Designing a nanobody against ClpS

The target is the bacterial ATP-dependent Clp protease adapter protein ClpS: MSKQKELFANEEIAEAEKTKLQPPPMYKVVLNNDDYTPMEFVVEVLQKFFGMDLDKATQVMLSVHYSGKGVCGTFTAEIAETKVVQVNTYARNNEHPLLCTMEKA

The starting binder is a nanobody of 118 residues: QLQLVESGGGLVQAGGSLRLSCTASGSTRLEGWFRQGPGKEREFVASIDVLSGSTYYADSVKGRFTISRDNAKNTLYLQMNSLKSEDTAVYYCAADRDGGRLGSDVHWGKGTRVTVSS

Predicted complex (target, then binder):
């Protein structure tokens, strides 16, 4: 067995181990614009479900209002799904059409 | 029909300063600045609530940019200090007359170009 074959095998093993250590895919949770949801409700949602202070929550709400969407946070898939369900359920229980979605980061 | 007219853009060296102005033709409730750099999506820069005077900033500009307003002239300002090459963009004034609900009453200016040379 040649020394060069051992070197190639060792490189392949090292690259495989690096691949196994890659972080899981992350997802952005976003709020989407509409023409009906009160701005203060959006701020409440951001504080309640994403732990934002008033300044940050207002900044994200303004991004939704002016730019069409605002990023609430970045999470693993399971957590992002939970946040989306929590926010949409809360909005509908309060009779607002606010739509929360997730997208790969 | 609400009209917004920006001015004050230009070429400036990194580390320099520039002041943008936006004059509104009518009453507003929320006013703000947005920017779009080459190959990028338009992003929030700063906003002011005309009634309360409360101000809000994107993290990337906090401490360097100051939004303010002259109510008598119905004019919004953006003071930009310590400019960086990544601040190069077309800057847009935006306003909303309602201020209570998302989305529907947003008005935009045509933009003013800011170029920061290194």
């Amino acid at each position: 067995m040649s020394k060069q074959k051992e070197l190639f095998a060792n490189e392949e093993i090292a690259e495989a181990e690096k691949t196994k250590l890659q972080p899981p895919p992350m997802y952005k949770v976003v709020l989407n614009n509409d023409d009906y949801t009160p701005m203060e409700f959006v701020v409440e949602v951001l504080q309640k479900f994403f732990g934002m202070d008033l300044d940050k929550a207002t900044q994200v709400m303004l991004s939704v209002h002016y730019s069409g969407k605002g990023v609430c946070g970045t999470f693993t898939a399971e957590i992002a799904e939970t946040k989306v369900v929590q926010v949409n359920t809360y909005a509908r229980n309060n009779e607002h059409p606010l739509l929360c979605t997730m997208e790969k980061a | 029909q609400l009209q917004l007219v920006e001015s004050g853009g230009g070429l400036v060296q990194a580390g320099g300063s520039l002041r943008l102005s936006c004059t509104a033709s009518g009453s507003t409730r929320l006013e703000g600045w947005f920017r779009q750099g080459p190959g990028k999506e338009r992003e929030f820069v700063a906003s002011i609530d005309v009634l309360s005077g409360s101000t809000y900033y994107a993290d990337s500009v906090k401490g360097r940019f100051t939004i303010s307003r002259d109510n008598a002239k119905n004019t919004l300002y953006l003071q930009m200090n310590s400019l960086k090459s990544e601040d190069t963009a077309v800057y847009y004034c935006a306003a909303d007359r309602d201020g209570g609900r998302l989305g529907s009453d947003v008005h935009w200016g045509k933009g003013t170009r800011v170029t920061v040379s290194s």

The site comprises a target loop, Asn33 to Thr37, and helical residues including Met39, Glu40, Val42 and much of the stretch from Asp55 to Ser67. Initially, binder residues 100 to 104 lie along the loop, binder Phe34, Ala94, Val106 and Trp108 meet target Tyr66, and binder Phe44 and Tyr56 rest against target Leu62.

All structures and binding effects here come from computation rather than measurement. Numbering is sequential along each chain, without an antibody scheme. Mutations are always in the binder, and each variant is built from and compared with the reference, the best design so far.

1. Q: Is Glu31→Leu + Arg101→Ile expected to increase affinity for the target? A: No, a decrease is expected, so the starting design remains the reference. Binder Ile101 still touches target Tyr36 but loses arginine's hydrogen bond to that residue's backbone and its contact with target Pro38. Binder residue 31 only grazes target Tyr66 either way. Elsewhere, binder Ser104 leaves target Asp35, while hydrogen bonds form to target His65 and Asp34. Neither mutation can be blamed alone.

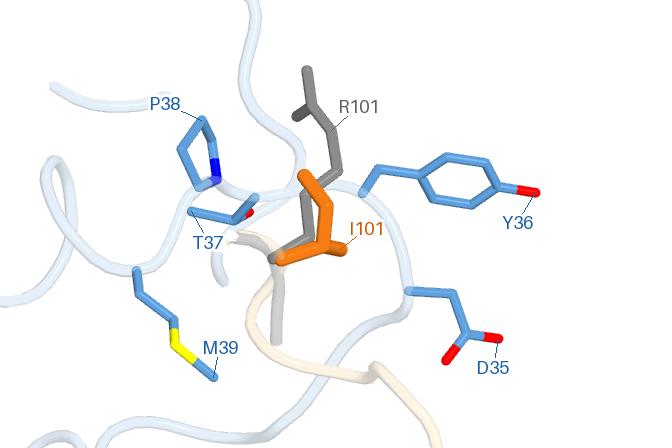
Arg101→Ile near target Tyr36 and Pro38, with the old side chain gray, the new one orange and target residues blue. The close-ups each come from a single predicted structure, whose polar contacts are dashed; the discussion ignores those that don't recur across predictions.

2. Q: Is the Tyr56→Ile + Ala95→Tyr + Gly99→Val version a better binder than the reference? A: No, it is predicted to be poorer. Binder residue 56 keeps target Thr58 but trades Leu62 for Gln59. Binder Tyr95 hardly reaches target Tyr66, like the alanine before it, and Val99 loses glycine's faint contact with target Met39. Removing an aromatic ring from a hydrophobic neighbor may contribute, though that change is not isolated.

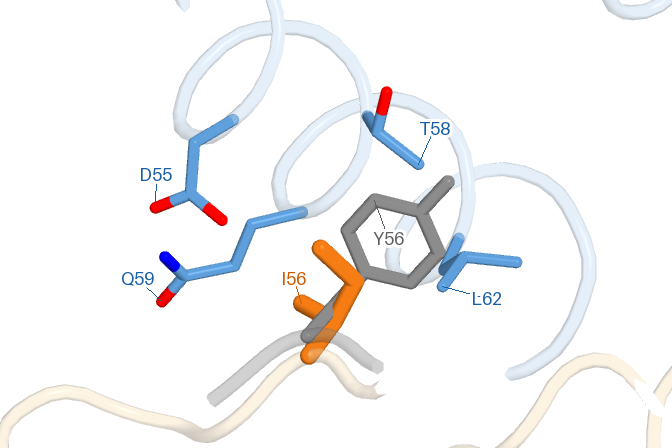
Tyr56→Ile beside target Thr58, Gln59 and Leu62.

3. Q: Does the Leu30→Val + Ser47→Arg + Gly103→Ile variant outperform the reference at binding? A: No, it is predicted to underperform badly and cannot be placed reliably on the target. In the reference, binder Leu30 touches target Met39, binder Ser47 skims target Leu62, and the binder's Gly103 backbone hydrogen-bonds to target Asn33 and His65. Crowding at 47 or 103 is plausible, as is lost reach at 30.

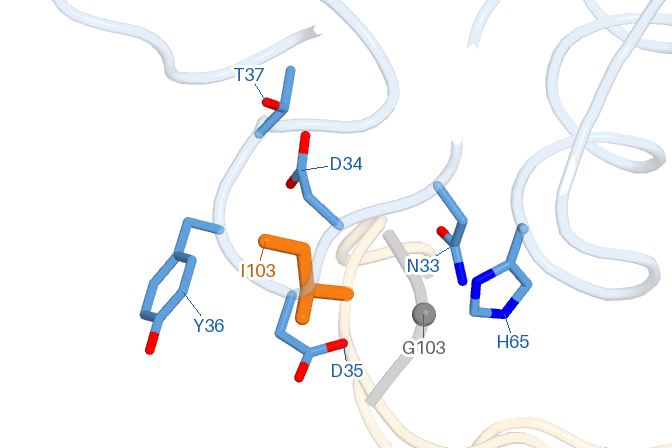
Gly103→Ile laid onto the reference pose, near target Asn33, Asp35 and His65.

4. Q: Is Glu31→Met + Gly99→Ala + Asp105→Glu likely to hurt the interaction? A: Yes, it is predicted to hurt. None of these positions makes a substantial contact before or after. Binder Gly103, however, exchanges its hydrogen bonds to target Asn33 and His65 for one to target Asp34, while binder Asp96 and Leu102 gain bonds to that histidine. This suggests an indirect effect on the shape of the binder's loop.

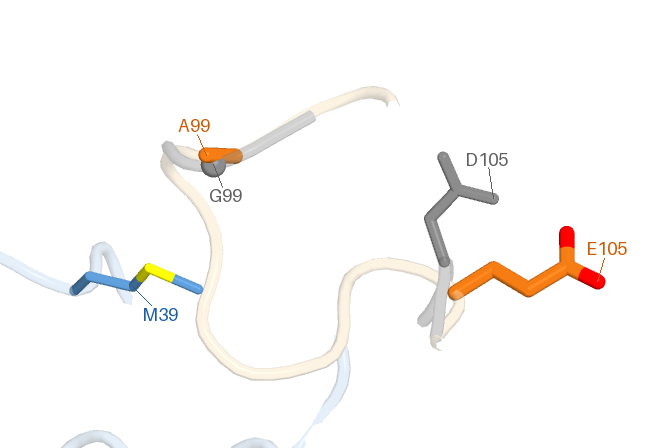
Gly99→Ala + Asp105→Glu, shown with target Met39.

5. Q: Does Leu30→Phe + Leu102→Ile strengthen the binder's hold on the target? A: Yes, predicted binding strengthens, and this variant becomes the reference. Binder Phe30 keeps leucine's contact with target Met39 and backbone bond to Tyr66, and also reaches target Leu62. Binder Ile102 stays against target Val42, Met61 and Val64, swaps His65 for Met39, and adds a backbone hydrogen bond with target Asp35. Fuller hydrophobic packing and better backbone pairing could both help, so the credit belongs to the pair.

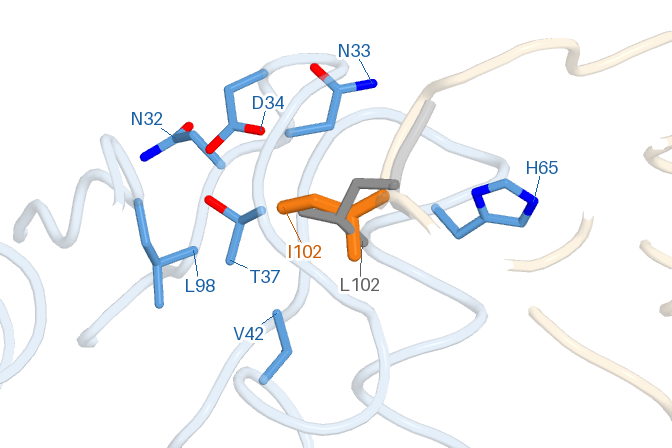
Leu102→Ile among target Asn33, Thr37, Val42 and His65.

6. Q: Is Gly103→Thr expected to increase affinity? A: No, a large decrease is expected. Binder Gly103 hydrogen-bonds through its backbone to target His65, whereas the threonine variant has no dependable bound structure. Glycine may be needed because space is tight or because the backbone adopts a shape that other residues resist.

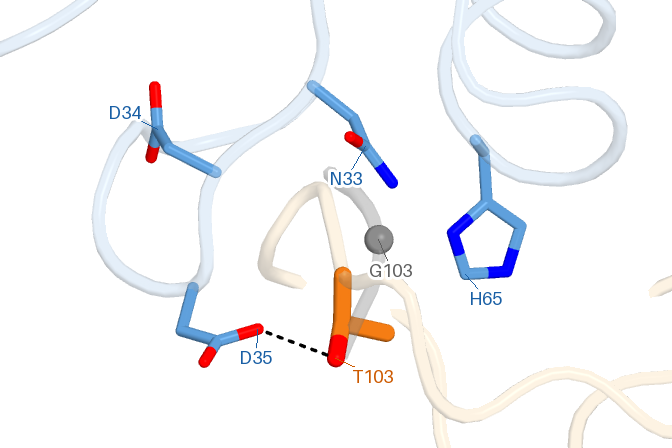
Gly103→Thr near target Asn33, Asp34, Asp35 and His65.

7. Q: Is the Ile102→Thr + Val106→Tyr version a better binder than the reference? A: No, it is predicted to be far poorer, and its placement is uncertain. Threonine would bring a polar hydroxyl to where binder Ile102 meets nonpolar target Val42, Met61 and Val64. Tyrosine would add bulk where binder Val106 meets target His65 and Tyr66. Either could be responsible.

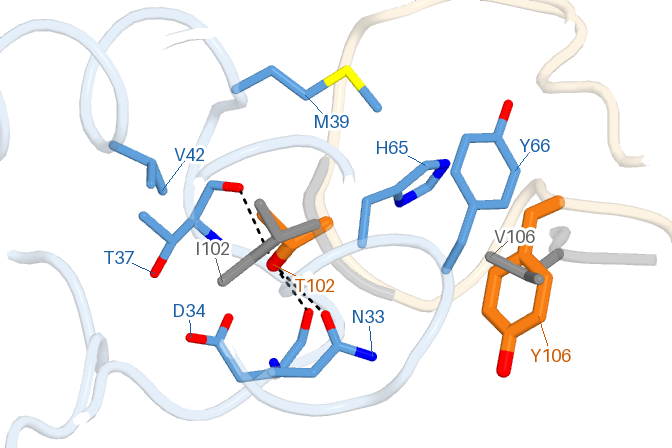
Ile102→Thr + Val106→Tyr with target Thr37, Val42, His65 and Tyr66.

8. Q: Does the Arg101→Gln + Gly103→His variant outperform the reference? A: No, its computed binding falls far short. Binder Gln101 lies against target Asp35, Tyr36 and Thr37 but lacks arginine's hydrogen bonds. Binder His103 retains the backbone bond to target His65, yet neighboring Ile102 loses its bond with target Asp35. A side chain at 103 may disturb the pairing of the loops, although the two mutations' effects cannot be separated.

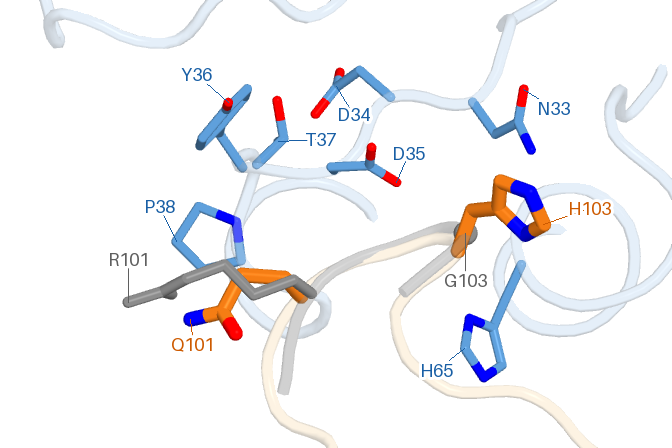
Arg101→Gln + Gly103→His beside target Asp35, Tyr36, Thr37 and His65.

9. Q: Is Phe30→Leu + Ile102→Pro likely to hurt the interaction? A: Yes, severe harm is predicted, with no trustworthy bound arrangement. Binder Ile102 pairs its backbone with target Asp35 and Thr37, and proline, being rigid and lacking an amide hydrogen, probably cannot do the same. The variant also removes the binder ring that reaches target Leu62.

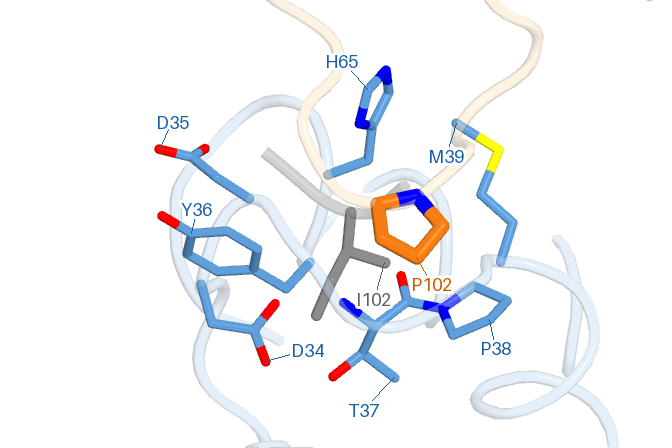
Ile102→Pro laid onto the reference pose, near target Asp35, Thr37 and Met39.

10. Q: Does Phe30→Leu + Ile102→Phe strengthen the binder's hold? A: No, modelled binding gets much weaker. Binder Leu30 no longer reaches target Leu62. Binder Phe102 occupies the same hydrophobic pocket as isoleucine but loses packing against target Thr37 and the backbone bond with Asp35. Binder Gly103 also loses its bond to target His65, suggesting that the larger side chain at 102 displaces the nearby backbone.

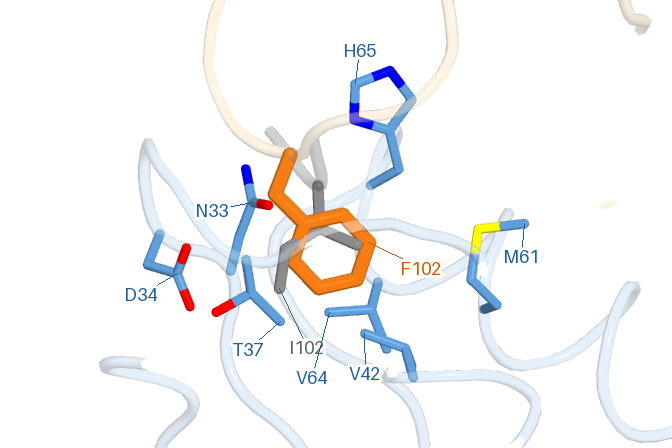
Ile102→Phe among target Thr37, Val42, Met61 and Val64.

11. Q: Is Gly103→Phe expected to increase affinity? A: No, a steep drop is expected. With no reliable complex, the fate of glycine's backbone bond to target His65 is unknown. Since modest threonine and bulky phenylalanine both do poorly alone, the trouble may be having a side chain here at all.

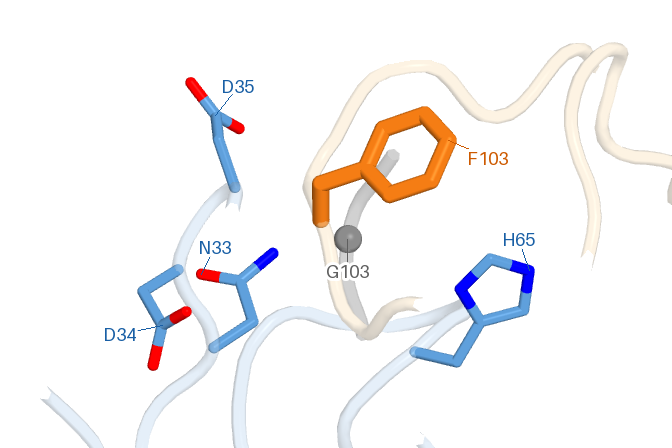
Gly103→Phe near target Asn33, Asp35 and His65.

12. Q: Is the Ser47→Ile + Ile102→Phe version a better binder than the reference? A: No, it is predicted to be much poorer. Binder Ile47 settles against target Leu62 and Tyr66, where serine made little contact. But binder Phe102 again loses the bond with target Asp35, and binder Phe30, Phe44 and Asp96 lose packing against target Met39, Leu62 and His65, respectively. The added bulk seems to disrupt existing contacts while making new ones.

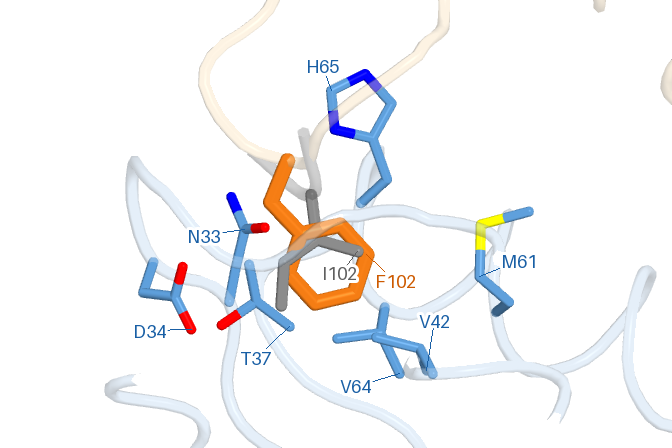
Ile102→Phe with target Val42, Met61, Val64 and His65.

13. Q: Does the Gly103→Asn variant outperform the reference? A: No, it is predicted to underperform by a wide margin. Binder Asn103 keeps the backbone bond to target His65, adds one to Asn33 and touches Asp35. However, binder Ile102 loses its bond with target Asp35, and binder Phe44 leaves target Leu62. Even a polar side chain that finds partners appears to upset the fit that glycine allows.

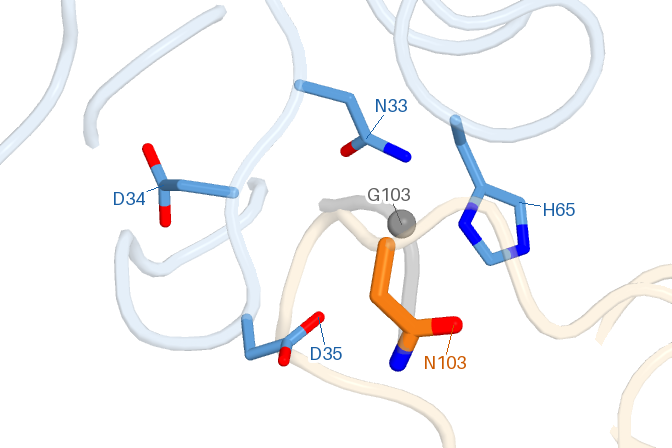
Gly103→Asn beside target Asn33, Asp35 and His65.

14. Q: Is Gly100→Leu likely to hurt the interaction? A: No, it is predicted to help, and Leu100 joins Phe30 and Ile102 in the reference. Binder residue 100 makes the same backbone hydrogen bond with target Met39 before and after, so the contacts do not explain the gain.

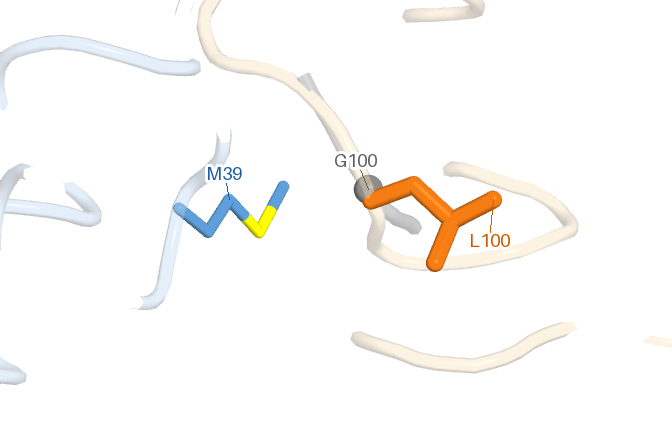
Gly100→Leu next to target Met39.

15. Q: Does Tyr56→Arg + Arg101→Leu strengthen the binder's hold? A: No, predicted binding gets far weaker, and no convincing complex emerges. In the reference, binder Tyr56 rests against target Asp55 and Thr58, while binder Arg101 touches target Tyr36 and Thr37 and hydrogen-bonds to the former's backbone. Leucine's side chain cannot make that bond, and a flexible arginine may replace the flat ring poorly, but the cause is unresolved.

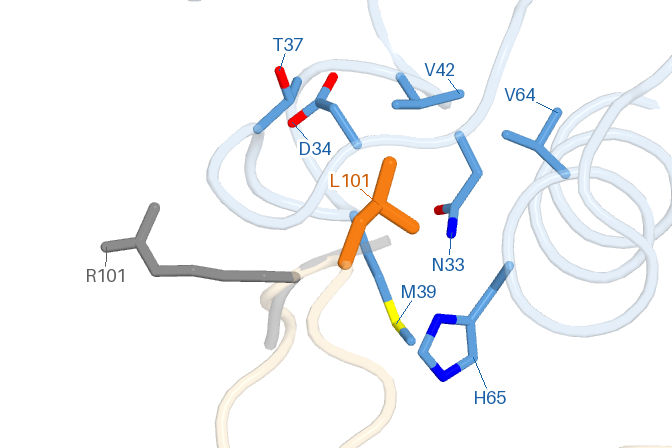
Arg101→Leu with target Asp34, Thr37, Met39 and His65.

16. Q: Is Leu51→Arg + Leu100→Gly + Arg101→Gly expected to increase affinity? A: Yes, an increase is expected, and all three mutations enter the reference. Binder Arg51 just brushes target Glu40, whereas leucine had no lasting contact. Both glycines touch the target only lightly, giving up the bonds to target Met39 and Tyr36, and binder Ile102 loses some packing. Meanwhile, binder Arg29 and Lys62 form salt bridges with target Glu40 and Asp55, respectively, and binder Phe30 reaches target Met61. A more flexible loop and positive charge near target Glu40 may let the binder settle differently, though no mutation is isolated.

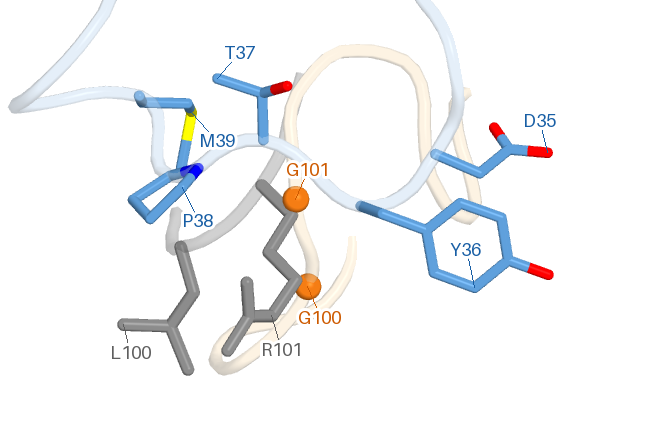
Leu100→Gly + Arg101→Gly along target Asp35 to Met39.

17. Q: Is the Phe30→Leu + Ile102→Met version a better binder than the reference? A: No, it is computed to be far poorer. Binder Leu30 lacks the ring's contacts with target Met61 and Leu62, and binder Arg29 loses its salt bridge to target Glu40. Binder Met102 still occupies the pocket but drops the backbone bond with target Asp34. Both replacements are hydrophobic, which suggests that shape also matters.

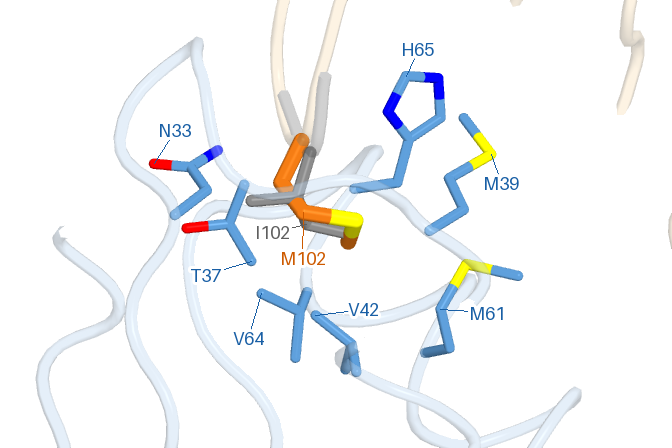
Ile102→Met among target Met39, Val42, Met61 and Val64.

18. Q: Does the Ser104→Asn + Val106→Ser variant outperform the reference? A: No, it is predicted to underperform greatly. Binder Asn104 loses serine's packing and backbone bond with target Asp35, and binder Ser106 only skims target His65 and Tyr66, which valine packed against. Binder Ile102 gains other contacts but loses its backbone bonds with target Asp34 and Asp35. Looser loop pairing and less nonpolar cover for the target's rings may both contribute.

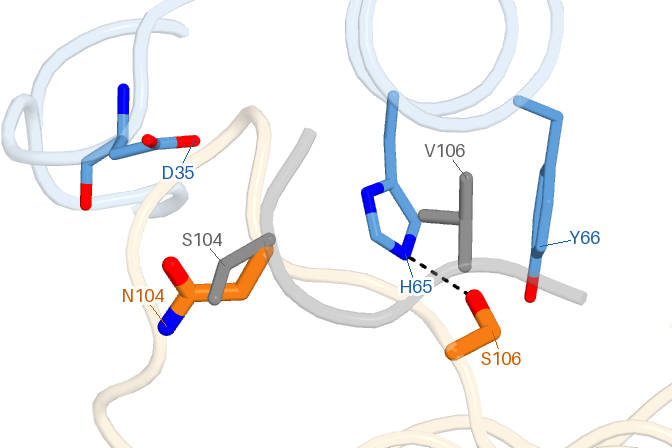
Ser104→Asn + Val106→Ser beside target Asp35, His65 and Tyr66.

The best design overall is variant 16, which is predicted to bind far better than the start. It carries Leu30→Phe + Leu51→Arg + Arg101→Gly + Leu102→Ile, with position 100 back to glycine.

Its sequence is: QLQLVESGGGLVQAGGSLRLSCTASGSTRFEGWFRQGPGKEREFVASIDVRSGSTYYADSVKGRFTISRDNAKNTLYLQMNSLKSEDTAVYYCAADRDGGGIGSDVHWGKGTRVTVSS

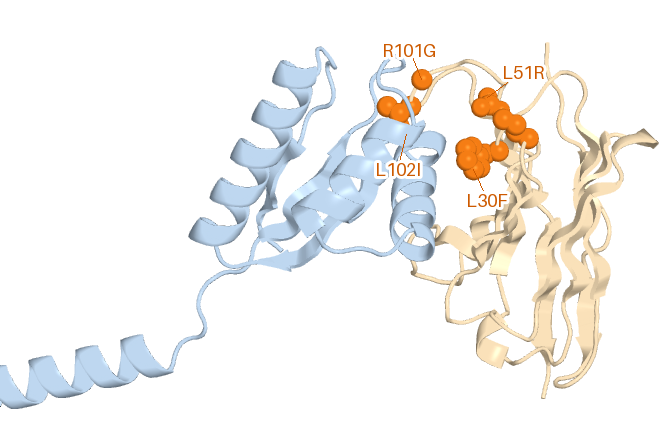
The whole final complex, with the target pale blue, the binder pale orange and side chains that differ from the start as orange spheres.

Against this target, the predictions favor a branched hydrophobic side chain at binder position 102, followed by glycine. Ile102 fits against target Val42, Met61 and Val64 while its backbone pairs with target Asp34, Asp35 and Thr37. Binder Gly103 and Ser104 extend the hydrogen bonding to target His65 and Asp35, respectively.

They also favor an aromatic ring at binder position 30, spanning target Met39, Met61 and Leu62, although it is never tested apart from a change at 102. The best design surrounds target Tyr66 with the nonpolar or aromatic binder residues Phe34, Ala94, Val106 and Trp108, and binder Asp96 hydrogen-bonds to target His65. The rings of binder Phe44 and Tyr56 cover the helical surface, while positively charged binder Arg29 and Lys62 pair with target Glu40 and Asp55. Arginine at binder position 101 is dispensable, at least alongside the other mutations of variant 16.

The clearest thing to avoid, by these predictions, is a side chain at binder position 103. On the less direct evidence of combined mutations, they also disfavor threonine, proline, phenylalanine or methionine at 102, tyrosine or serine at 106, bulky residues at 47, and loss of the ring at 30 or 56.